Interviewer: A leucine on one strand of our target, a DUF1905 domain-containing protein from Chloroflexota, sits among the aromatic side chains of an antibody Fv.

The target sequence is: MSEPDNKVFDATVQKEGSFTFVAIPFSPREAWGAKPRYPVTGTINDIAVRGTLGALGKDYFLRLAAAWLRDSGIKPGEKVIVKLSLAEPRLSSSNQE

The starting Fv is: VH: EVQLVESGGGLVQPGGSLRLSCAASGFTVSTHFIHWVRQAPGKGLEWVASIFSLFGYTSYADSVKGRFTISADTSKNTAYLQMNSLRAEDTAVYYCARPNDDDPEIWNDNYFAYWGQGTLVTVSS VL: DIQMTQSPSSLSASVGDRVTITCRASQSIFDLLAWYQQKPGSAPSLLIYSASTLQSGVPSRFSGSRSGTDFTLTISSLQPEDFATYYCQQGYDTILLTFGQGTKVEIK

This is the structural model for those sequences.
Amino acid sequence: MSEPDNKVFDATVQKEGSFTFVAIPFSPREAWGAKPRYPVTGTINDIAVRGTLGALGKDYFLRLAAAWLRDSGIKPGEKVIVKLSLAEPRLSSSNQE
Amino acid sequence: EVQLVESGGGLVQPGGSLRLSCAASGFTVSTHFIHWVRQAPGKGLEWVASIFSLFGYTSYADSVKGRFTISADTSKNTAYLQMNSLRAEDTAVYYCARPNDDDPEIWNDNYFAYWGQGTLVTVSS
Amino acid sequence: DIQMTQSPSSLSASVGDRVTITCRASQSIFDLLAWYQQKPGSAPSLLIYSASTLQSGVPSRFSGSRSGTDFTLTISSLQPEDFATYYCQQGYDTILLTFGQGTKVEIK
Repeated sequence: MSEPDNKVFDATVQKEGSFTFVAIPFSPREAWGAKPRYPVTGTINDIAVRGTLGALGKDYFLRLAAAWLRDSGIKPGEKVIVKLSLAEPRLSSSNQE
Repeated sequence: EVQLVESGGGLVQPGGSLRLSCAASGFTVSTHFIHWVRQAPGKGLEWVASIFSLFGYTSYADSVKGRFTISADTSKNTAYLQMNSLRAEDTAVYYCARPNDDDPEIWNDNYFAYWGQGTLVTVSS
Repeated sequence: DIQMTQSPSSLSASVGDRVTITCRASQSIFDLLAWYQQKPGSAPSLLIYSASTLQSGVPSRFSGSRSGTDFTLTISSLQPEDFATYYCQQGYDTILLTFGQGTKVEIK
């Protein structure tokens, strides 16, 4: 269990139509290296969250599912504390010769 | 069913203007990337512009920056490409395209899973 | 800019042949590469995304692979309907999208 690259930031939960999200205020490429995808795990107001960051050019966001919002009680417009780290993929079995 | 239908192509003189439409059905245009890709006669594919209108995001190829404007109208579920100051080298079939976002392991909105039929723009004197 | 260099520019093959088309990226793009097929008079269609994943409805004779910055599209047994031009496209640069120059496949 590794937590060395946790990112902690304040955010406002934003909503446009059916699309609810938090903006990512840092570069995942600078924080975690250039990768094809950024699956993340962590918390919003100490409530567990998972997802894969969406990209808009150089800007990133985490989309929040409607079911997650209902279960968490967090509402659009709310200011929240977000803690995220890069989720580790399962180790592939490979020959080490 | 996802469909994209381009319209608005035609013959125009250099320096003229034309507006292309990309009518979308089977999805909401404002919550997806919409891309314009063009193909000059006998040539390869060239990306032109992209929009994600929910976020007010647009991007343009250098060859069209300042002359072309991509936009969307959610009430008509349609994206547009306004082309001004047209040049002979803008002559092409123009396609609109949308990525496949159905797979949770695909977070790259730059693949073009759905394409319209294309509309021909001819710029000549 | 990320340049995508396809080879060959064209090829002729017989029905049943194994055909390979290559695409080289000018820098690392990880597995963020797509392959498209375009038949004359038609829009392109997506064959493969993420270097090796077949788009739904694409015949299993198509496959893709990656070795570093070199990507390969393979048609294991060429069919008459596979006459087309094939394009690779990098999906890594989210601001400037680029295609390879295309490979025309002609059926003998």

Numbering is sequential along each chain, rather than by an antibody scheme. How do the two proteins meet?

Designer: All the structures and binding outcomes here come from computation, and none from measurement. That leucine is target Leu56, and VH Phe33, Phe52, Phe55 and Tyr57 gather around it. VH Phe55 also reaches target Phe19, Phe21 and Phe61. At a target loop, VL Phe30 lies against Ala34, Lys35 and Pro36, while VL Ser50 hydrogen-bonds to target Arg37. Each design is compared with the best so far, the template, which begins as this Fv.

Interviewer: What happens with proline in place of VH Leu54, glycine in place of VH Phe55 and leucine in place of VH Tyr57?

Designer: The combination is predicted to be neutral, so the template stays. All these positions lie in CDR-H2. Glycine gives up the ring's broad hydrophobic contact, but the proline adds target Phe21, and the new leucine meets target Leu56, Asp59 and Phe61. The pose shifts, moving VH Phe52 from target Leu56 to Phe61. This repacking may compensate for the missing ring.

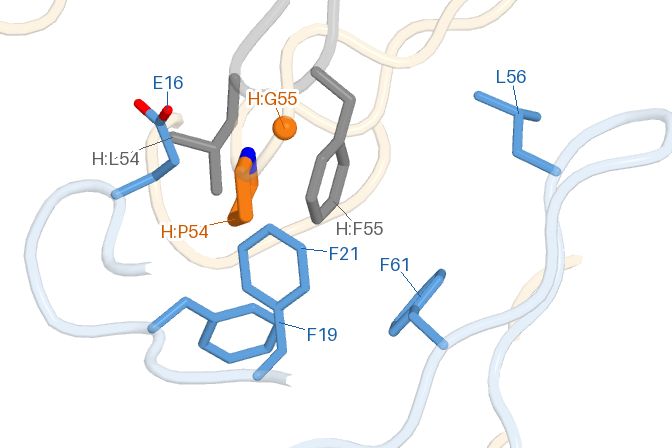
Proline in place of VH Leu54 and glycine in place of VH Phe55, with old side chains gray, new ones orange, and target Glu16, Phe19, Phe21, Leu56 and Phe61 blue. Here and below, any dashes link polar atoms that lie close in one sampled model; a bond that most other predictions lack is treated as absent in the text.

Interviewer: And leucine in place of VH Phe52, lysine in place of VH Pro104 and isoleucine in place of VL Phe30?

Designer: That design is predicted to bind worse. In the template, the phenylalanines rest on target Leu56 and the Ala34 to Pro36 stretch, while the CDR-H3 proline grazes target Thr52. Aliphatic side chains may cover less surface than the rings, and losing proline may loosen the loop. The variant has no reliable pose, so these are inferences from the old contacts.

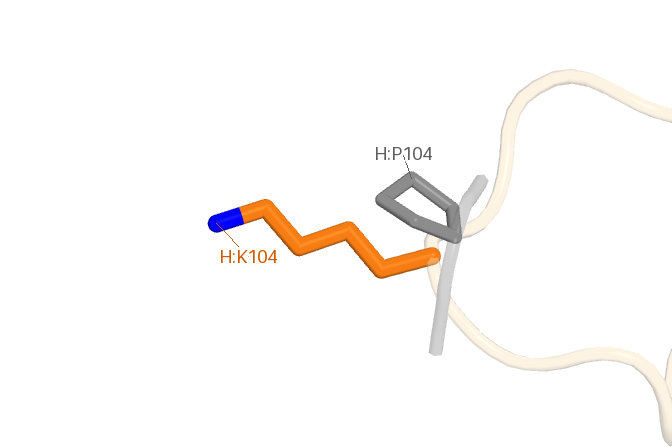
Lysine in place of VH Pro104, overlaid on the template's pose, with no target residue near enough to draw.

Interviewer: How about tyrosine in place of VH Phe52 with lysine in place of VL Ser50?

Designer: It scores below the template, and its placement is uncertain. Tyrosine brings a hydroxyl to a hydrophobic contact with target Leu56. In CDR-L2, lysine puts a positive charge where serine hydrogen-bonds to the equally positive target Arg37. Either could be responsible.

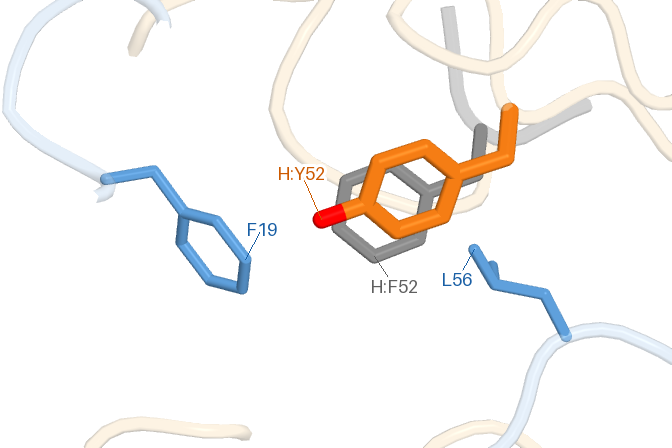
Tyrosine in place of VH Phe52, with target Phe19 and Leu56.

Interviewer: What about methionine in place of VL Asp31 and glutamate in place of VL Tyr92?

Designer: The modelled interaction gets weaker. The CDR-L1 aspartate only brushes target Pro36 and Arg37, and the CDR-L3 tyrosine only brushes target Arg29 and Ala34. Such light contacts explain little, and no dependable new pose emerges, though removing a negative charge near Arg37 may matter.

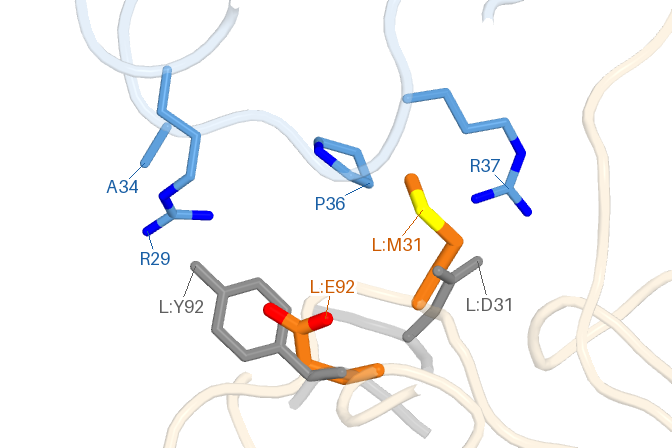
Methionine in place of VL Asp31 and glutamate in place of VL Tyr92, with target Arg29, Ala34, Pro36 and Arg37.

Interviewer: Suppose there is histidine in place of VH Phe52 and leucine in place of VL Phe30?

Designer: The pair is predicted to be deleterious. Histidine offers target Leu56 a smaller, more polar ring, and leucine lacks the flat face that phenylalanine can present to the target's Pro36 loop. Poorer packing is plausible at both sites, but the new geometry is unresolved.

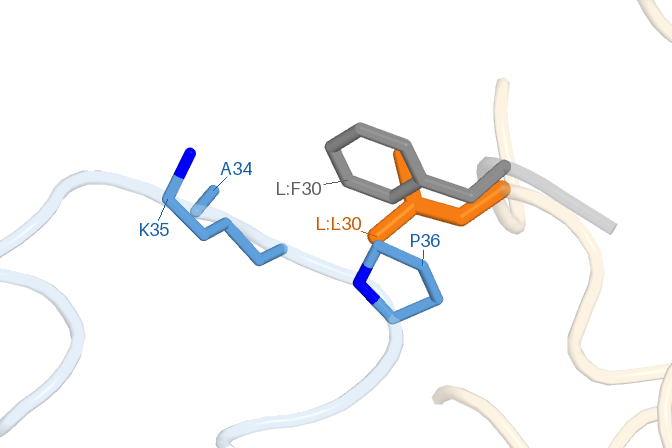
Leucine in place of VL Phe30, with target Ala34, Lys35 and Pro36.

Interviewer: What comes of leucine in place of VH Phe52, valine in place of VH Phe55 and phenylalanine in place of VH Tyr57?

Designer: This design scores below the template, without a trustworthy pose. The original residues all touch target Leu56. Their replacements are hydrophobic but smaller, which suggests that this patch needs suitable size and shape as well as oily surface.

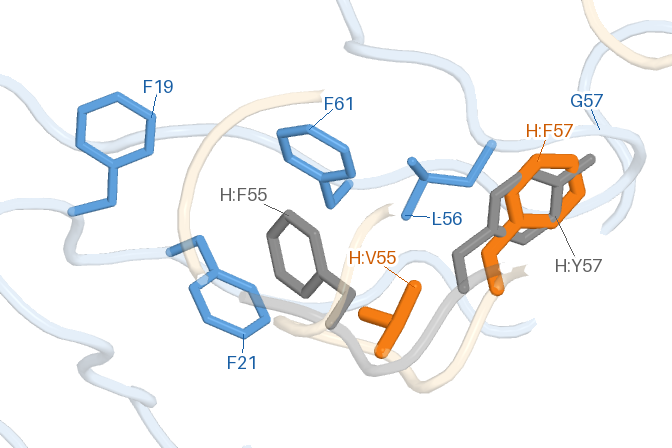
Valine in place of VH Phe55 and phenylalanine in place of VH Tyr57, with target Phe19, Phe21, Leu56, Gly57 and Phe61.

Interviewer: And glutamine in place of VL Ser50 with tyrosine in place of VL Ile95?

Designer: It scores about level with the template and is not carried forward. Glutamine loses the hydrogen bond to target Arg37. The CDR-L3 tyrosine settles against target Gly57, which isoleucine only skims. VH Pro104 also gains contact with target Arg63 and Ala65, and VH Trp107 with target Gly54, so gains and losses may cancel.

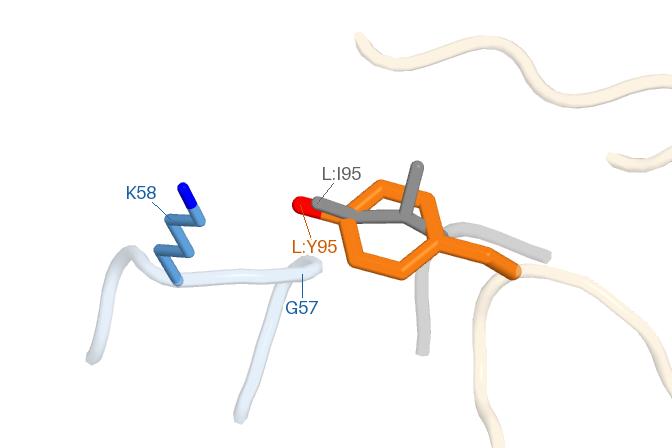
Tyrosine in place of VL Ile95, with target Gly57 and Lys58.

Interviewer: How does arginine in place of both VH Leu54 and VH Pro104 fare?

Designer: The design is predicted to bind worse. The leucine lies against target Glu16 and Phe19, and although arginine could pair with that glutamate, no settled pose supports the idea. It may instead spoil the Phe19 packing. The other arginine may disturb CDR-H3 near target Thr52, on a surface already rich in arginines.

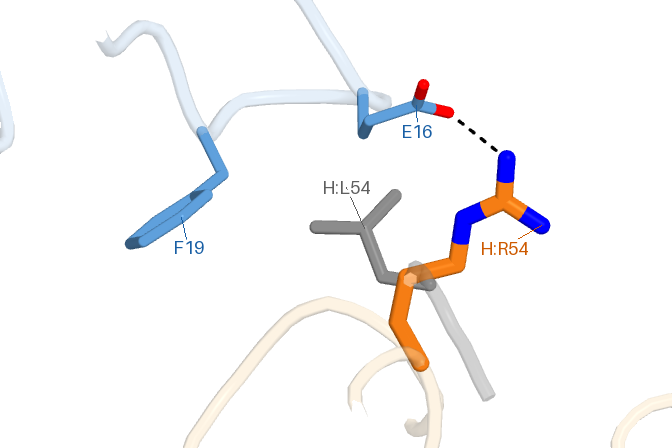
Arginine in place of VH Leu54, with target Glu16 and Phe19.

Interviewer: What about isoleucine in place of VH Leu54 and aspartate in place of VL Ser52?

Designer: This one scores far above the template and takes over that role. The contacts at these positions do not explain so large a gain. Isoleucine touches target Glu16 and Phe19 just as leucine does, and VL position 52, in CDR-L2, has no stable target contact before or after. A beta-branched side chain might fit better, or the negative charge might suit the basic surface from a distance, but neither replacement is isolated.

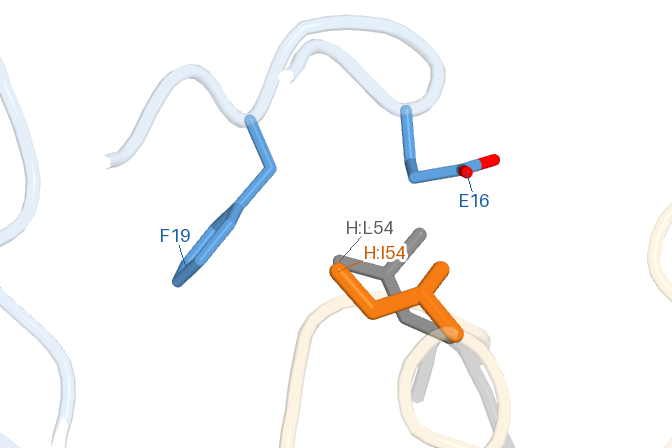
Isoleucine in place of VH Leu54, with target Glu16 and Phe19.

Interviewer: On that template, what follows from tyrosine in place of VH Phe55 and asparagine in place of both VL Asp31 and VL Ser50?

Designer: The modelled interaction gets much weaker. In this template VL Asp31 forms a salt bridge with target Arg37, which neutral asparagine cannot preserve, and VL Ser50 hydrogen-bonds to the same arginine. Tyrosine adds a hydroxyl among the target's phenylalanines, where burial could be costly. With the new pose uncertain, the loss cannot be apportioned.

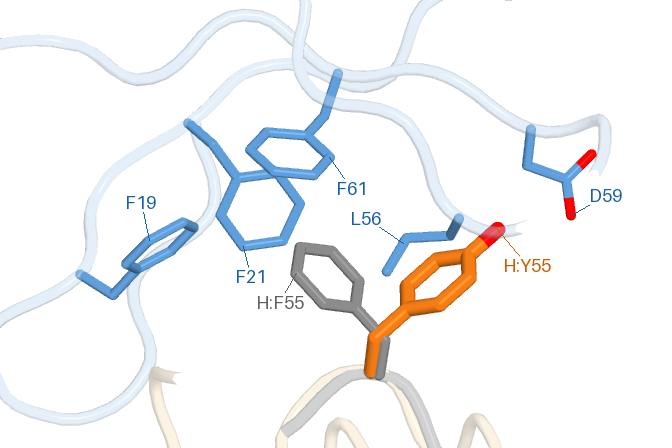
Tyrosine in place of VH Phe55, overlaid on the template's pose, with target Phe19, Phe21, Leu56, Asp59 and Phe61.

Interviewer: And serine in place of VH Glu105, tyrosine in place of VH Trp107 and valine in place of VL Phe30?

Designer: Together they are predicted to be strongly deleterious, leaving no clear placement. In the template's CDR-H3, the glutamate has a backbone hydrogen bond with target Arg37, and the tryptophan covers target Gly54 and Phe61. VL Phe30 still lines the target's Pro36 loop. Every replacement is smaller, so both chains probably lose contact area.

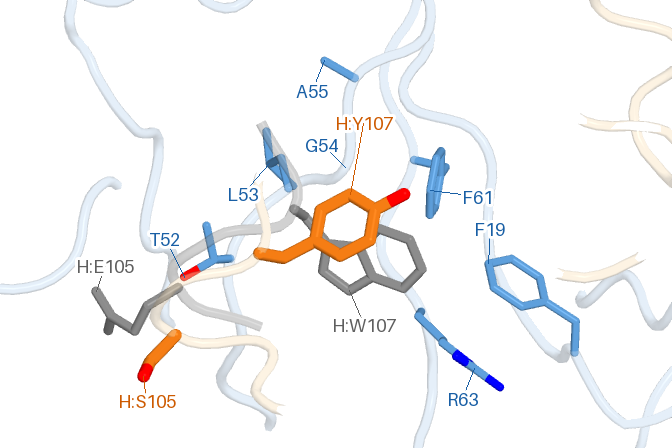
Tyrosine in place of VH Trp107 and serine in place of VH Glu105, overlaid on the template's pose, with target residues including Phe19, Thr52, Gly54, Phe61 and Arg63.

Interviewer: What happens with asparagine in place of VH Ile106, glutamine in place of VH Asn110 and asparagine in place of VL Thr94?

Designer: The design is predicted to bind better and becomes the template. Neither CDR-H3 position holds a persistent target contact, before or after. In CDR-L3, threonine's hydrogen bond to the backbone of target Gly57 gives way to a faint touch on Ala55 and Gly57. The contacts therefore leave this gain unexplained.

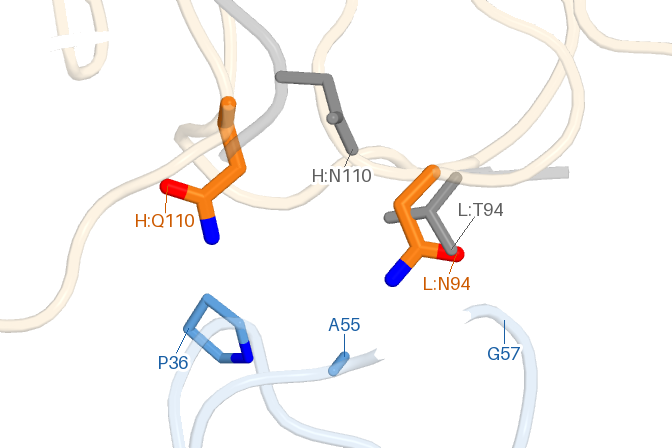
Asparagine in place of VL Thr94 and glutamine in place of VH Asn110, with target Pro36, Ala55 and Gly57.

Interviewer: How about tryptophan in place of VH Phe33, phenylalanine in place of VH Tyr111 and alanine in place of VL Leu32?

Designer: The modelled interaction gets stronger, and all three pass into the template. The CDR-H1 tryptophan keeps the contact with target Leu56 using a larger ring. Alanine mostly withdraws from target Pro36, and VH position 111 has no lasting target contact either way.

Elsewhere, VH Trp107 gains target Arg63, and VH Asp109 and Gln110 hydrogen-bond to the backbones of target Ala55 and Pro36, respectively. VL Ser50 loses its bond to target Arg37. Perhaps the replacements together let CDR-H3 settle closer.

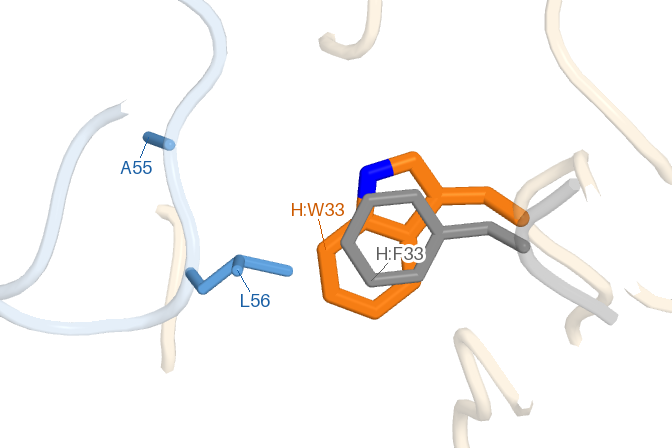
Tryptophan in place of VH Phe33, with target Ala55 and Leu56.

Interviewer: What about asparagine in place of VH Thr31, with arginine in place of both VH Phe55 and VL Tyr92?

Designer: That scores far below the template and yields no convincing pose. In the template, the CDR-H1 threonine touches target Phe19, and the tyrosine leans on target Lys35 and Pro36. One arginine would bring charge into the hydrophobic patch that VH Phe55 occupies, and the other would sit beside a lysine. Both are plausible penalties.

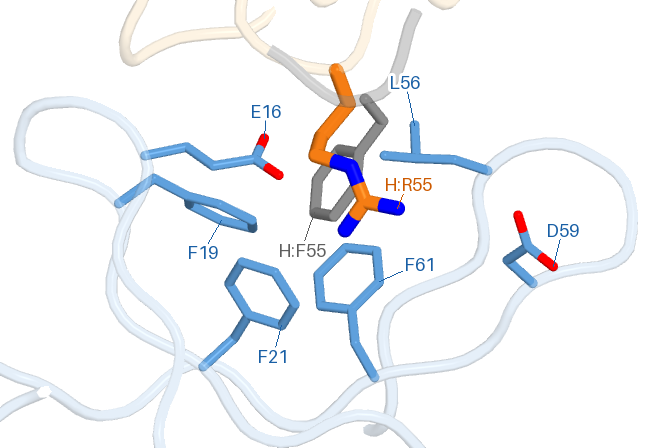
Arginine in place of VH Phe55, with target Glu16, Phe19, Phe21, Leu56, Asp59 and Phe61.

Interviewer: And threonine in place of VH Phe55, histidine in place of VH Glu105 and glycine in place of VL Asp31?

Designer: It is predicted to bind much worse, so the template stands. Threonine removes the ring from the hydrophobic patch, and glycine removes the salt bridge to target Arg37. The glutamate now lies against target Arg50 and has a backbone hydrogen bond with target Thr52, so its charge may be missed too. The variant's own contacts are too uncertain to read.

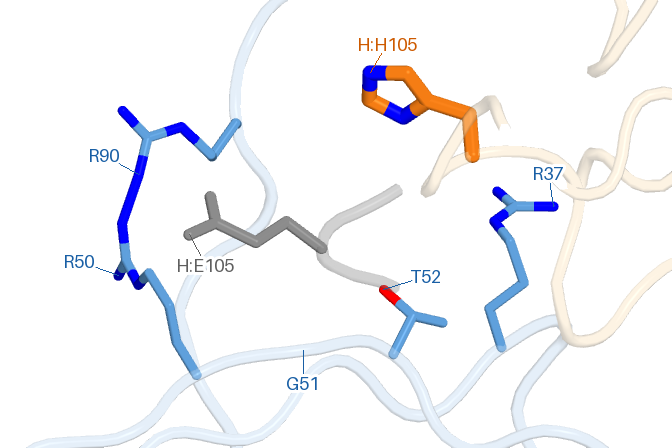
Histidine in place of VH Glu105, overlaid on the template's pose, with target Arg37, Arg50, Gly51, Thr52 and Arg90.

Interviewer: Which design is best overall?

Designer: The one carrying VH Trp33, Ile54, Asn106, Gln110 and Phe111 with VL Ala32, Asp52 and Asn94. It is predicted to bind far better than the start, and its interface is modelled with confidence.

Its sequence is: VH: EVQLVESGGGLVQPGGSLRLSCAASGFTVSTHWIHWVRQAPGKGLEWVASIFSIFGYTSYADSVKGRFTISADTSKNTAYLQMNSLRAEDTAVYYCARPNDDDPENWNDQFFAYWGQGTLVTVSS VL: DIQMTQSPSSLSASVGDRVTITCRASQSIFDALAWYQQKPGSAPSLLIYSADTLQSGVPSRFSGSRSGTDFTLTISSLQPEDFATYYCQQGYDNILLTFGQGTKVEIK

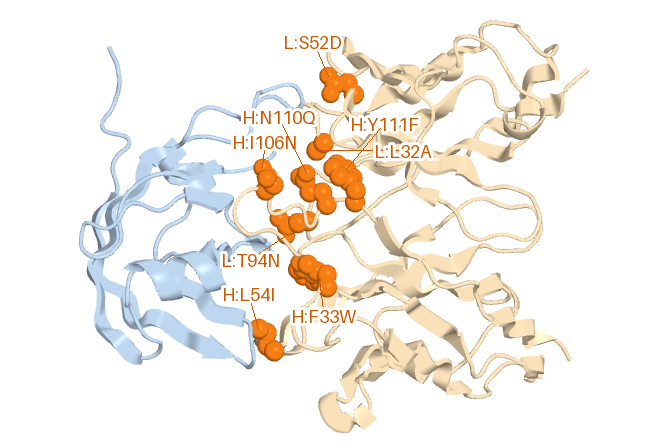
The whole final complex, with the target pale blue, the Fv pale orange and side chains that differ from the start as orange spheres.

Interviewer: What does this target want from a binder?

Designer: The predictions favor aromatic side chains around target Leu56, supplied by VH Trp33, Phe52, Phe55 and Tyr57, with VH Ile54 and Trp107 against target Phe19. At the target's Lys35 and Pro36, they favor the rings of VL Phe30 and Tyr92. Acidic residues face the target's arginines, VL Asp31 at Arg37 and VH Glu105 at Arg50.

The best model also hydrogen-bonds to the target's backbone, through VH Pro104 at Thr52, VH Asp109 at Ala55, VH Gln110 at Pro36, and VH Tyr57 and VL Asn94 at Gly57. The bond from VL Ser50 appears dispensable.

The predictions disfavor designs that remove the charge of VL Asp31, add lysine or arginine at the interface, or make VH Phe52, VH Phe55, VH Trp107 or VL Phe30 smaller or more polar. The exception is glycine at VH position 55, tolerated when its neighbours change and the pose shifts. Because the replacements all come in groups, the support is for an overall pattern of broad hydrophobic packing, negative charge beside the arginines and hydrogen bonds to exposed backbone.